User: What surface does this 66-residue minibinder cover on its target, the ligand-binding domain-containing protein of an MmyB-like transcription regulator from Actinomycetes?

Target: MFSCRRLVQQRPRGADKLAATASPSLAGLLADLSPLPAMLMNHRYDILVWNSEMARLLLDFDTLAPSQRNAMWLCLLHPEMRERYVDRERVVREGIAHLRTAWAAHPEDRALTDLIAECATSDEEFARLWAERDVKVNGRGRKVMRHPGVGVIAVRFETLTPLQDPDHLLVIYRAADDQSQSALDELCAR

Starting binder: MTLIEKQIEKVEELYKKTPSEELEAYIFILKVLKKKGSKPSQTSDIEYGLKDGNKELDKILKELEQ

Predicted complex (target, then binder):
Amino acid sequence: MFSCRRLVQQRPRGADKLAATASPSLAGLLADLSPLPAMLMNHRYDILVWNSEMARLLLDFDTLAPSQRNAMWLCLLHPEMRERYVDRERVVREGIAHLRTAWAAHPEDRALTDLIAECATSDEEFARLWAERDVKVNGRGRKVMRHPGVGVIAVRFETLTPLQDPDHLLVIYRAADDQSQSALDELCAR
Amino acid sequence: MTLIEKQIEKVEELYKKTPSEELEAYIFILKVLKKKGSKPSQTSDIEYGLKDGNKELDKILKELEQ
Repeated sequence: MFSCRRLVQQRPRGADKLAATASPSLAGLLADLSPLPAMLMNHRYDILVWNSEMARLLLDFDTLAPSQRNAMWLCLLHPEMRERYVDRERVVREGIAHLRTAWAAHPEDRALTDLIAECATSDEEFARLWAERDVKVNGRGRKVMRHPGVGVIAVRFETLTPLQDPDHLLVIYRAADDQSQSALDELCAR
Repeated sequence: MTLIEKQIEKVEELYKKTPSEELEAYIFILKVLKKKGSKPSQTSDIEYGLKDGNKELDKILKELEQ
């Protein structure tokens, strides 16, 4: 039974914040993308919806406090995820470029500025790379991860934008090679 | 021909003229969605490469909405 995970019902910011949550059609789309790992994020990299394959590849996001369900925070500060990426500096640079673009588009978003401030005060590499002011954004690329259960997995990621909610990011992973596809299949079969 | 099938055909025509990894990936994703029976309107509402933008793809998607 493969289904897109529901929107998180953690804190009452939900009902009057439907623009910040995934539409039912996008939740269905993530489920339809199985077996491809997929997730929906907002402009701040907050993780809003994910399918089971993404949770098996990264972590069970349901175990995180809402403030920790953020792709940049996980990459920098989460004890296990901060060690997941083989090319961590490139992942951080690409994320910073995105966050700068989001900040330019949403200059009064306090949640975004609070995230940036937390990352910069908590991680010296983030602070240094943020100061370089790189703004080149790439909606696709490659990541190499060390997964504790299956070892090295190389994936390619693609980013799509829902037309009804253009500030959201639908991120989809594909295995970059046959060995990584076998590892992904093993991981998702457990 | 369904809308998702028309979408795939148009993007494949663009790929033949201007091959790219972005278009190859998008065609792959659309074919997965077609196989799963996803609604055509869902697939036409998605634009690949928000971060990079693709003006010819955006034009195709808008034409298909009509």

Expert: It covers a leucine-rich patch where a target helix, carrying L29 and L33, meets a sheet carrying L160. The target's charged D32, R140, E158 and R174 border it, and the backbone from T159 to L163 offers hydrogen bonds. All structures and effects on binding here come from a model's assessment of the interface, not from measurement.

User: Binder K36 touches target D32 and hydrogen-bonds to the S34 backbone, while binder L50 rests on target T161 and L169. Do K36T and L50K sacrifice binding strength?

Expert: Yes, a large loss is predicted, and the binder cannot be placed reliably. Threonine may be too short, or lysine unsuited to a partly nonpolar site.

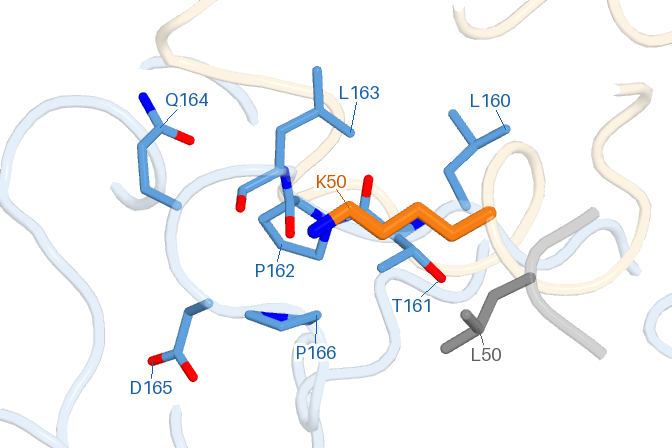
L50K overlaid on the earlier pose near target T161 and L163, with the old side chain gray, the new one orange and target residues blue. The close-ups each come from a single predicted structure, whose polar contacts are dashed; the discussion ignores those that don't recur across predictions.

User: Binder E21 forms a salt bridge with target R140, and binder S38 hydrogen-bonds to target D32. What would you expect from E21D with S38Q?

Expert: Probably much weaker binding, with no dependable pose. Both mutations keep the polarity but alter the reach, which may spoil those bonds.

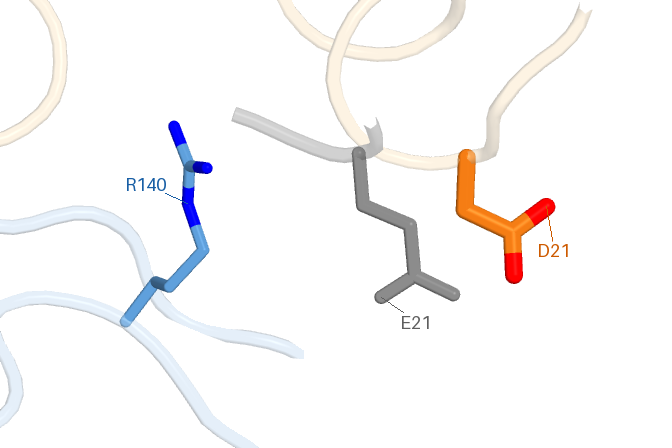
E21D beside target R140.

User: If we introduced K36Y alone, replacing the lysine against target D32 and S34, should the binder improve?

Expert: No, expect a decline. The placement is uncertain, but a flexible, positive side chain plausibly suits acidic D32 better than a bulky ring.

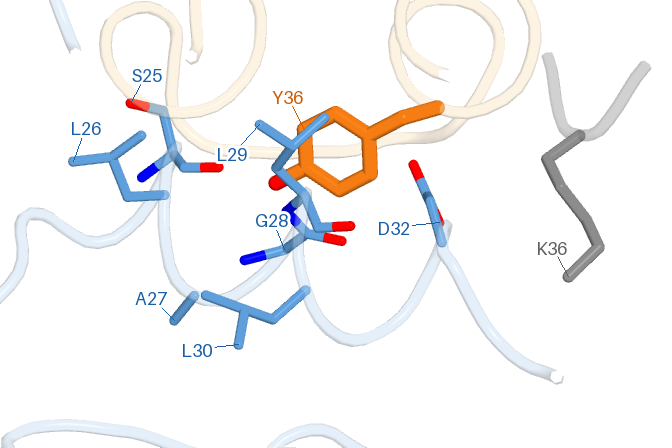
K36Y overlaid on the earlier pose near target G28, L29 and D32.

User: In the binder's fourth helix, D58 has no lasting target contact and E65 only grazes target L163. Is D58I with E65M expected to enhance or reduce affinity?

Expert: It is expected to enhance it, making this the best design so far. Neither new side chain holds a steady contact, though binder G49 gains a backbone hydrogen bond with target T161. The benefit may be indirect, and neither mutation can be credited alone.

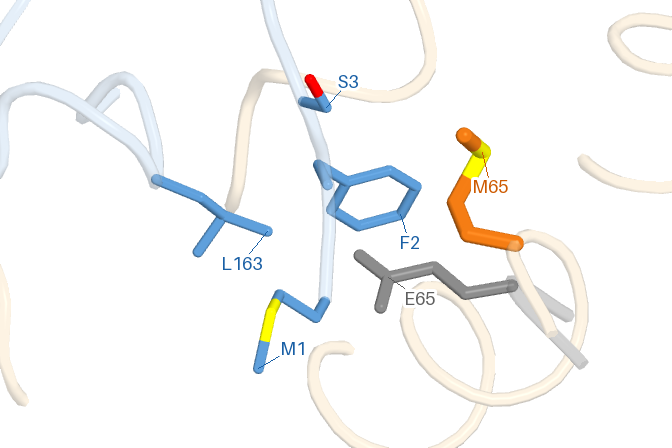
E65M with target M1, F2, S3 and L163.

User: Binder P40, in the third helix, makes no consistent target contact. Does adding P40E sacrifice binding strength?

Expert: Yes, predicted strength falls sharply, and no trustworthy pose emerges. Contacts do not explain this; proline's rigidity may help set the helix's position.

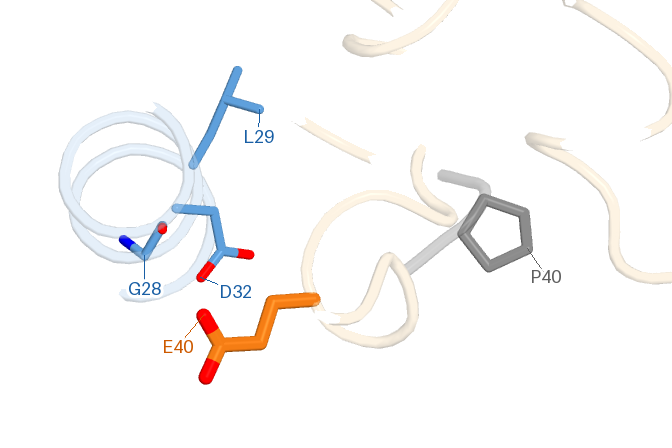
P40E overlaid on the earlier pose near target G28, L29 and D32.

User: Binder A25 sits against target E158. What would A25K do to binding, if anything?

Expert: Probably weaken it greatly, leaving the placement unresolved. Although lysine could complement E158, it may not fit, or nearby target R174 may repel it.

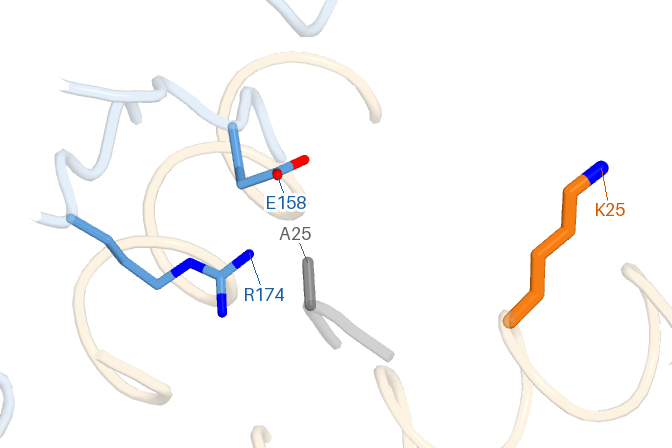
A25K overlaid on the earlier pose beside target E158 and R174.

User: Binder E24 forms a salt bridge with target R174, and binder Q42 brushes target S25, G28, L29 and D32. Should we expect improvement from E24R with Q42Y?

Expert: No, expect a steep decline, without a reliable pose. Setting arginine opposite arginine is a likely cost, though the larger tyrosine could contribute.

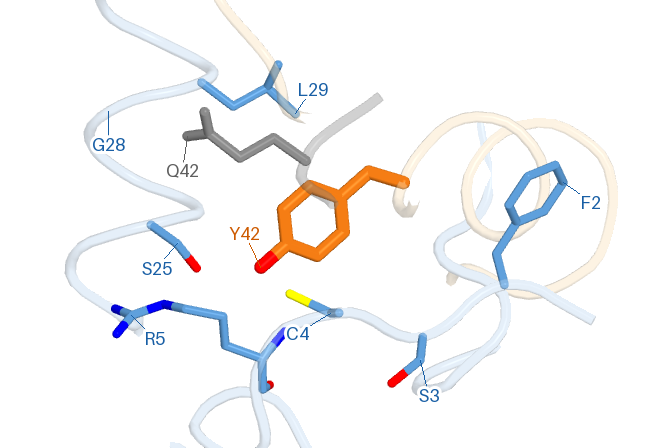
Q42Y overlaid on the earlier pose near target S25, G28 and L29.

User: Binder D45 now lightly touches target P162 and L163. Is D45F expected to raise or lower affinity?

Expert: It is expected to raise it greatly, and this becomes the best design so far. The pose shifts, and F45 settles against target L29 and L160, probably burying nonpolar surface that aspartate suits poorly. Binder K39 also gains a salt bridge with target D32, while binder S38 loses its hydrogen bond there.

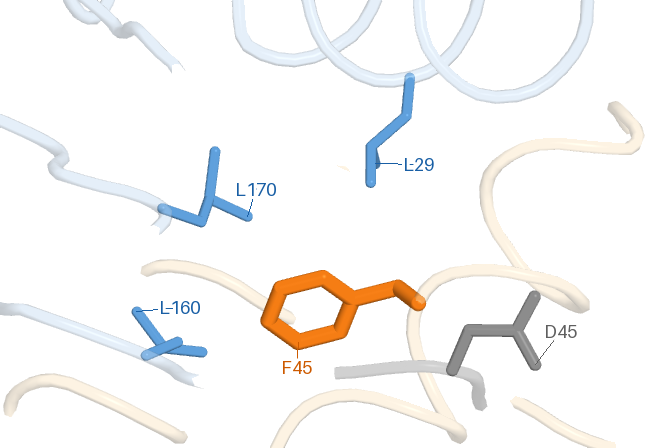
D45F with target L29, L160 and L170, the old binder overlaid on the new pose.

User: In this pose, binder Y48 lies against target L29, L160, T161, P162 and L170, and binder E22 skims target R140. Do E22D and Y48I sacrifice strength?

Expert: Yes, the predicted loss is large. D22 forms a salt bridge with R140, but I48 retains only P162. Losing the ring's broad packing probably outweighs the new charge pair.

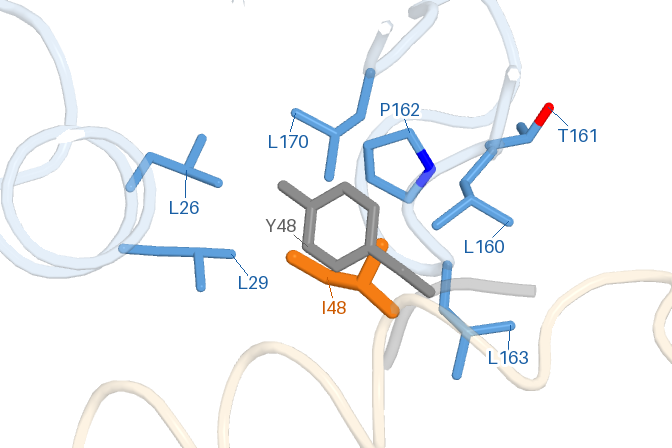
Y48I among target L29, L160, P162 and L170.

User: Binder L50 now only brushes target E158, T159 and L160. What would you expect from L50F together with Y48R, which replaces that same tyrosine?

Expert: Probably much weaker binding. The binder shifts: R48 reaches target H98, T159 and L169 and makes backbone bonds with G139 and T159, while F50 hardly meets target R140. These contacts apparently cannot replace an aromatic ring on the leucine patch, although L50F may share the blame.

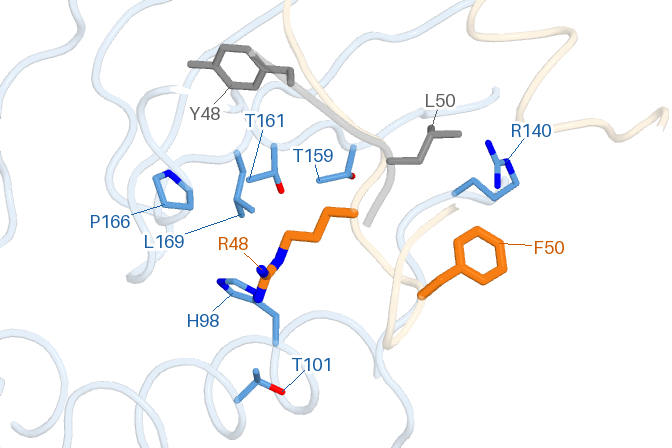
Y48R and L50F with target H98, R140, T159 and L169, the old binder overlaid on the new pose.

User: Binder K36 hydrogen-bonds to the backbone of target D32 and S34; binder S41 touches target L29 and hydrogen-bonds to D32. Would K36I with S41N improve the binder?

Expert: No, expect a large decline. In a shifted pose, I36 meets target L29 and L33, N41 grazes target S25, and binder E21 loses its salt bridge. Removing the polar links around D32 may let the binder slide out of position.

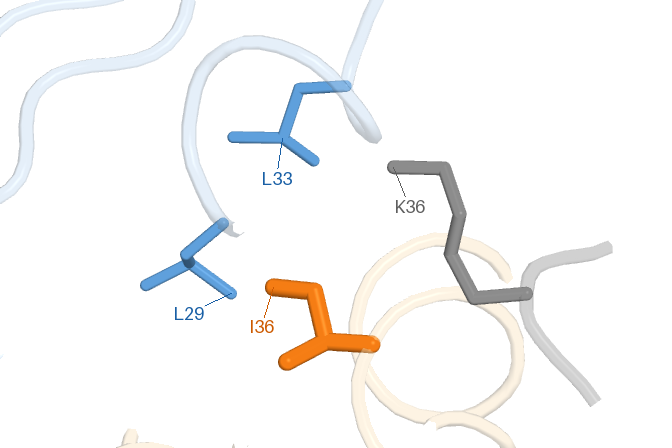
K36I with target L29 and L33, the old binder overlaid on the new pose.

User: Binder F28 rests on target L36 and R174, and binder L33 on target L29, D32 and L33. Is F28V with L33F expected to enhance or reduce affinity?

Expert: It is expected to reduce it severely, with no convincing placement. Valine may leave a gap, phenylalanine may crowd the target helix, or both.

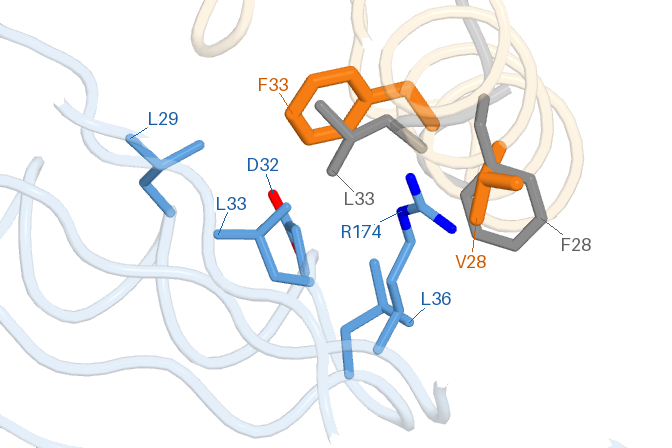
Binder L33F and F28V with target L29, D32, L33, L36 and R174.

User: Binder K51 touches target T159, T161 and L169 and pairs with the T159 backbone. Does K51H sacrifice strength when combined with L33V, shortening the leucine against the target helix?

Expert: No, predicted strength improves, giving the best design so far. H51 keeps the backbone pairing, touches target G139 and hydrogen-bonds to T161. V33 makes only faint contact, while binder F45 reaches target L33. At target D32, binder S38 regains hydrogen bonding as binder K36 lets go. Either histidine's bond or repacking around valine could explain the gain.

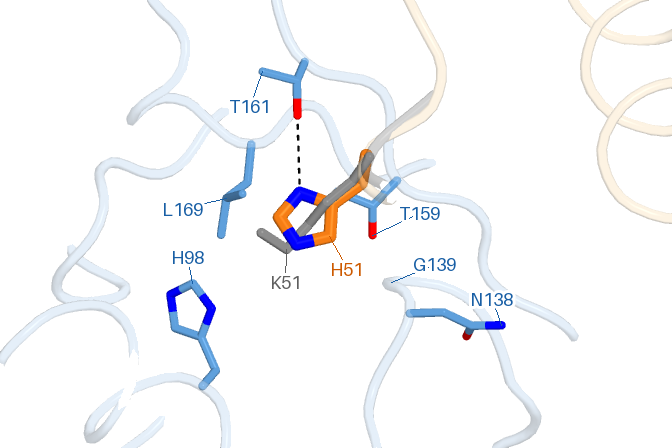
K51H with target G139, T159, T161 and L169.

User: What would H51Y do, replacing that histidine against target G139, T159 and T161?

Expert: Probably nothing meaningful, so histidine stays. Tyrosine keeps the backbone pairing, spreads onto target N138 and L169, and hydrogen-bonds to target H98 instead of T161. Binder E24 loses its salt bridge, so gains and losses may cancel.

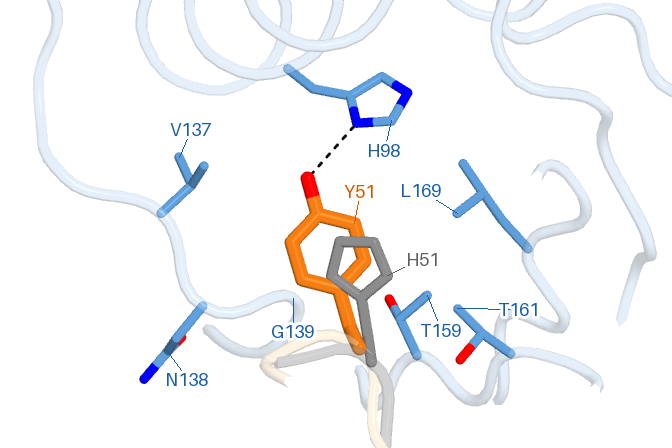
H51Y with target H98, N138, T159, T161 and L169.

User: Binder E21 and E22 both contact target R140, E21 through a salt bridge. If we introduced E21R and E22D, should the binder improve?

Expert: No, expect a major decline and an uncertain pose. Repulsion between R21 and R140 is a plausible cause, though E22D also appears in another poor design and cannot be cleared.

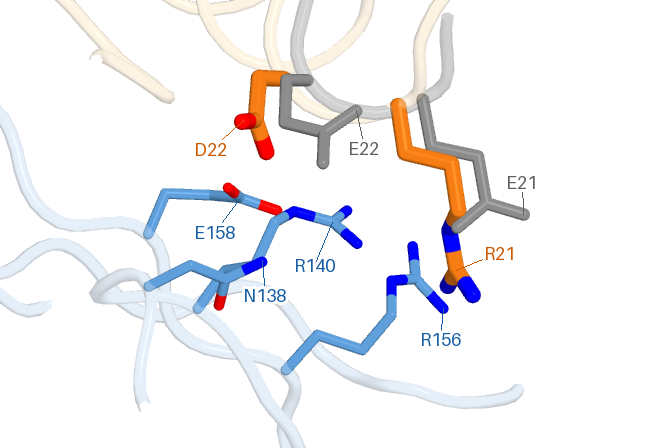
E21R and E22D overlaid on the earlier pose near target R140, R156 and E158.

User: Binder I58 and K62 each graze target L163. Is I58M with K62G expected to raise or lower affinity?

Expert: It is expected to lower it. M58 makes firmer contact with L163, while G62 has no persistent contact. Glycine may destabilize the fourth helix, but the two effects cannot be separated.

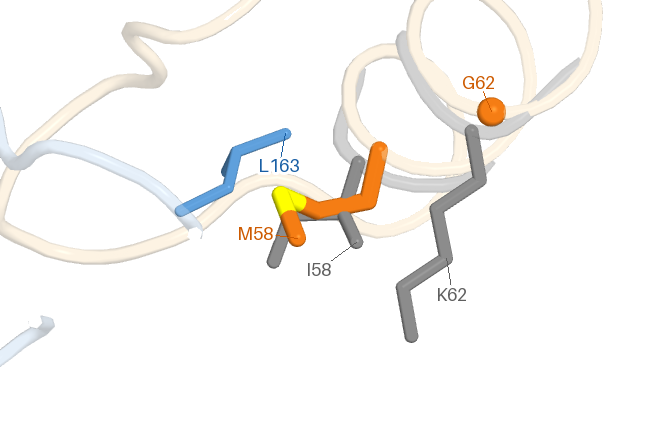
I58M and K62G beside target L163.

User: Which design is best overall?

Expert: The one carrying L33V, D45F, K51H, D58I and E65M, which is predicted to bind far better than the start.

Its sequence: MTLIEKQIEKVEELYKKTPSEELEAYIFILKVVKKKGSKPSQTSFIEYGLHDGNKELIKILKELMQ

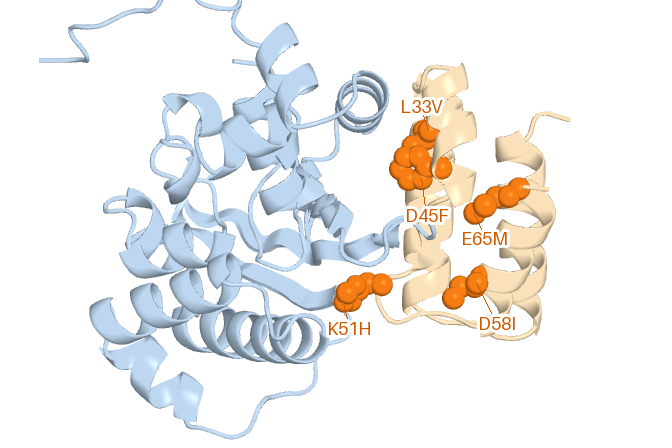
The final complex, with the target pale blue, the binder pale orange and side chains that differ from the start as orange spheres.

User: What does this target want from a binder?

Expert: The predictions favor aromatic rings at binder 45 and 48, covering target L29, L160 and L170, with F45 the clearest single gain. Binder Y26, F28, I29 and V32 extend that packing, and L61 and M65 cover target L163. Alongside, binder E47, G49 and H51 pair with the backbone of target L163, T161 and T159; position 51 accepts histidine or tyrosine.

At the rim, they favor glutamates at binder 21 and 24 facing target R140 and R174, and serines at 38 and 41 bonding to target D32. They also favor keeping the binder's small A25, flexible K36 and rigid P40. They disfavor positive charges opposite the target's arginines, losing the rings at 28 or 48, and glycine in the fourth helix, though those warnings rest on paired mutations.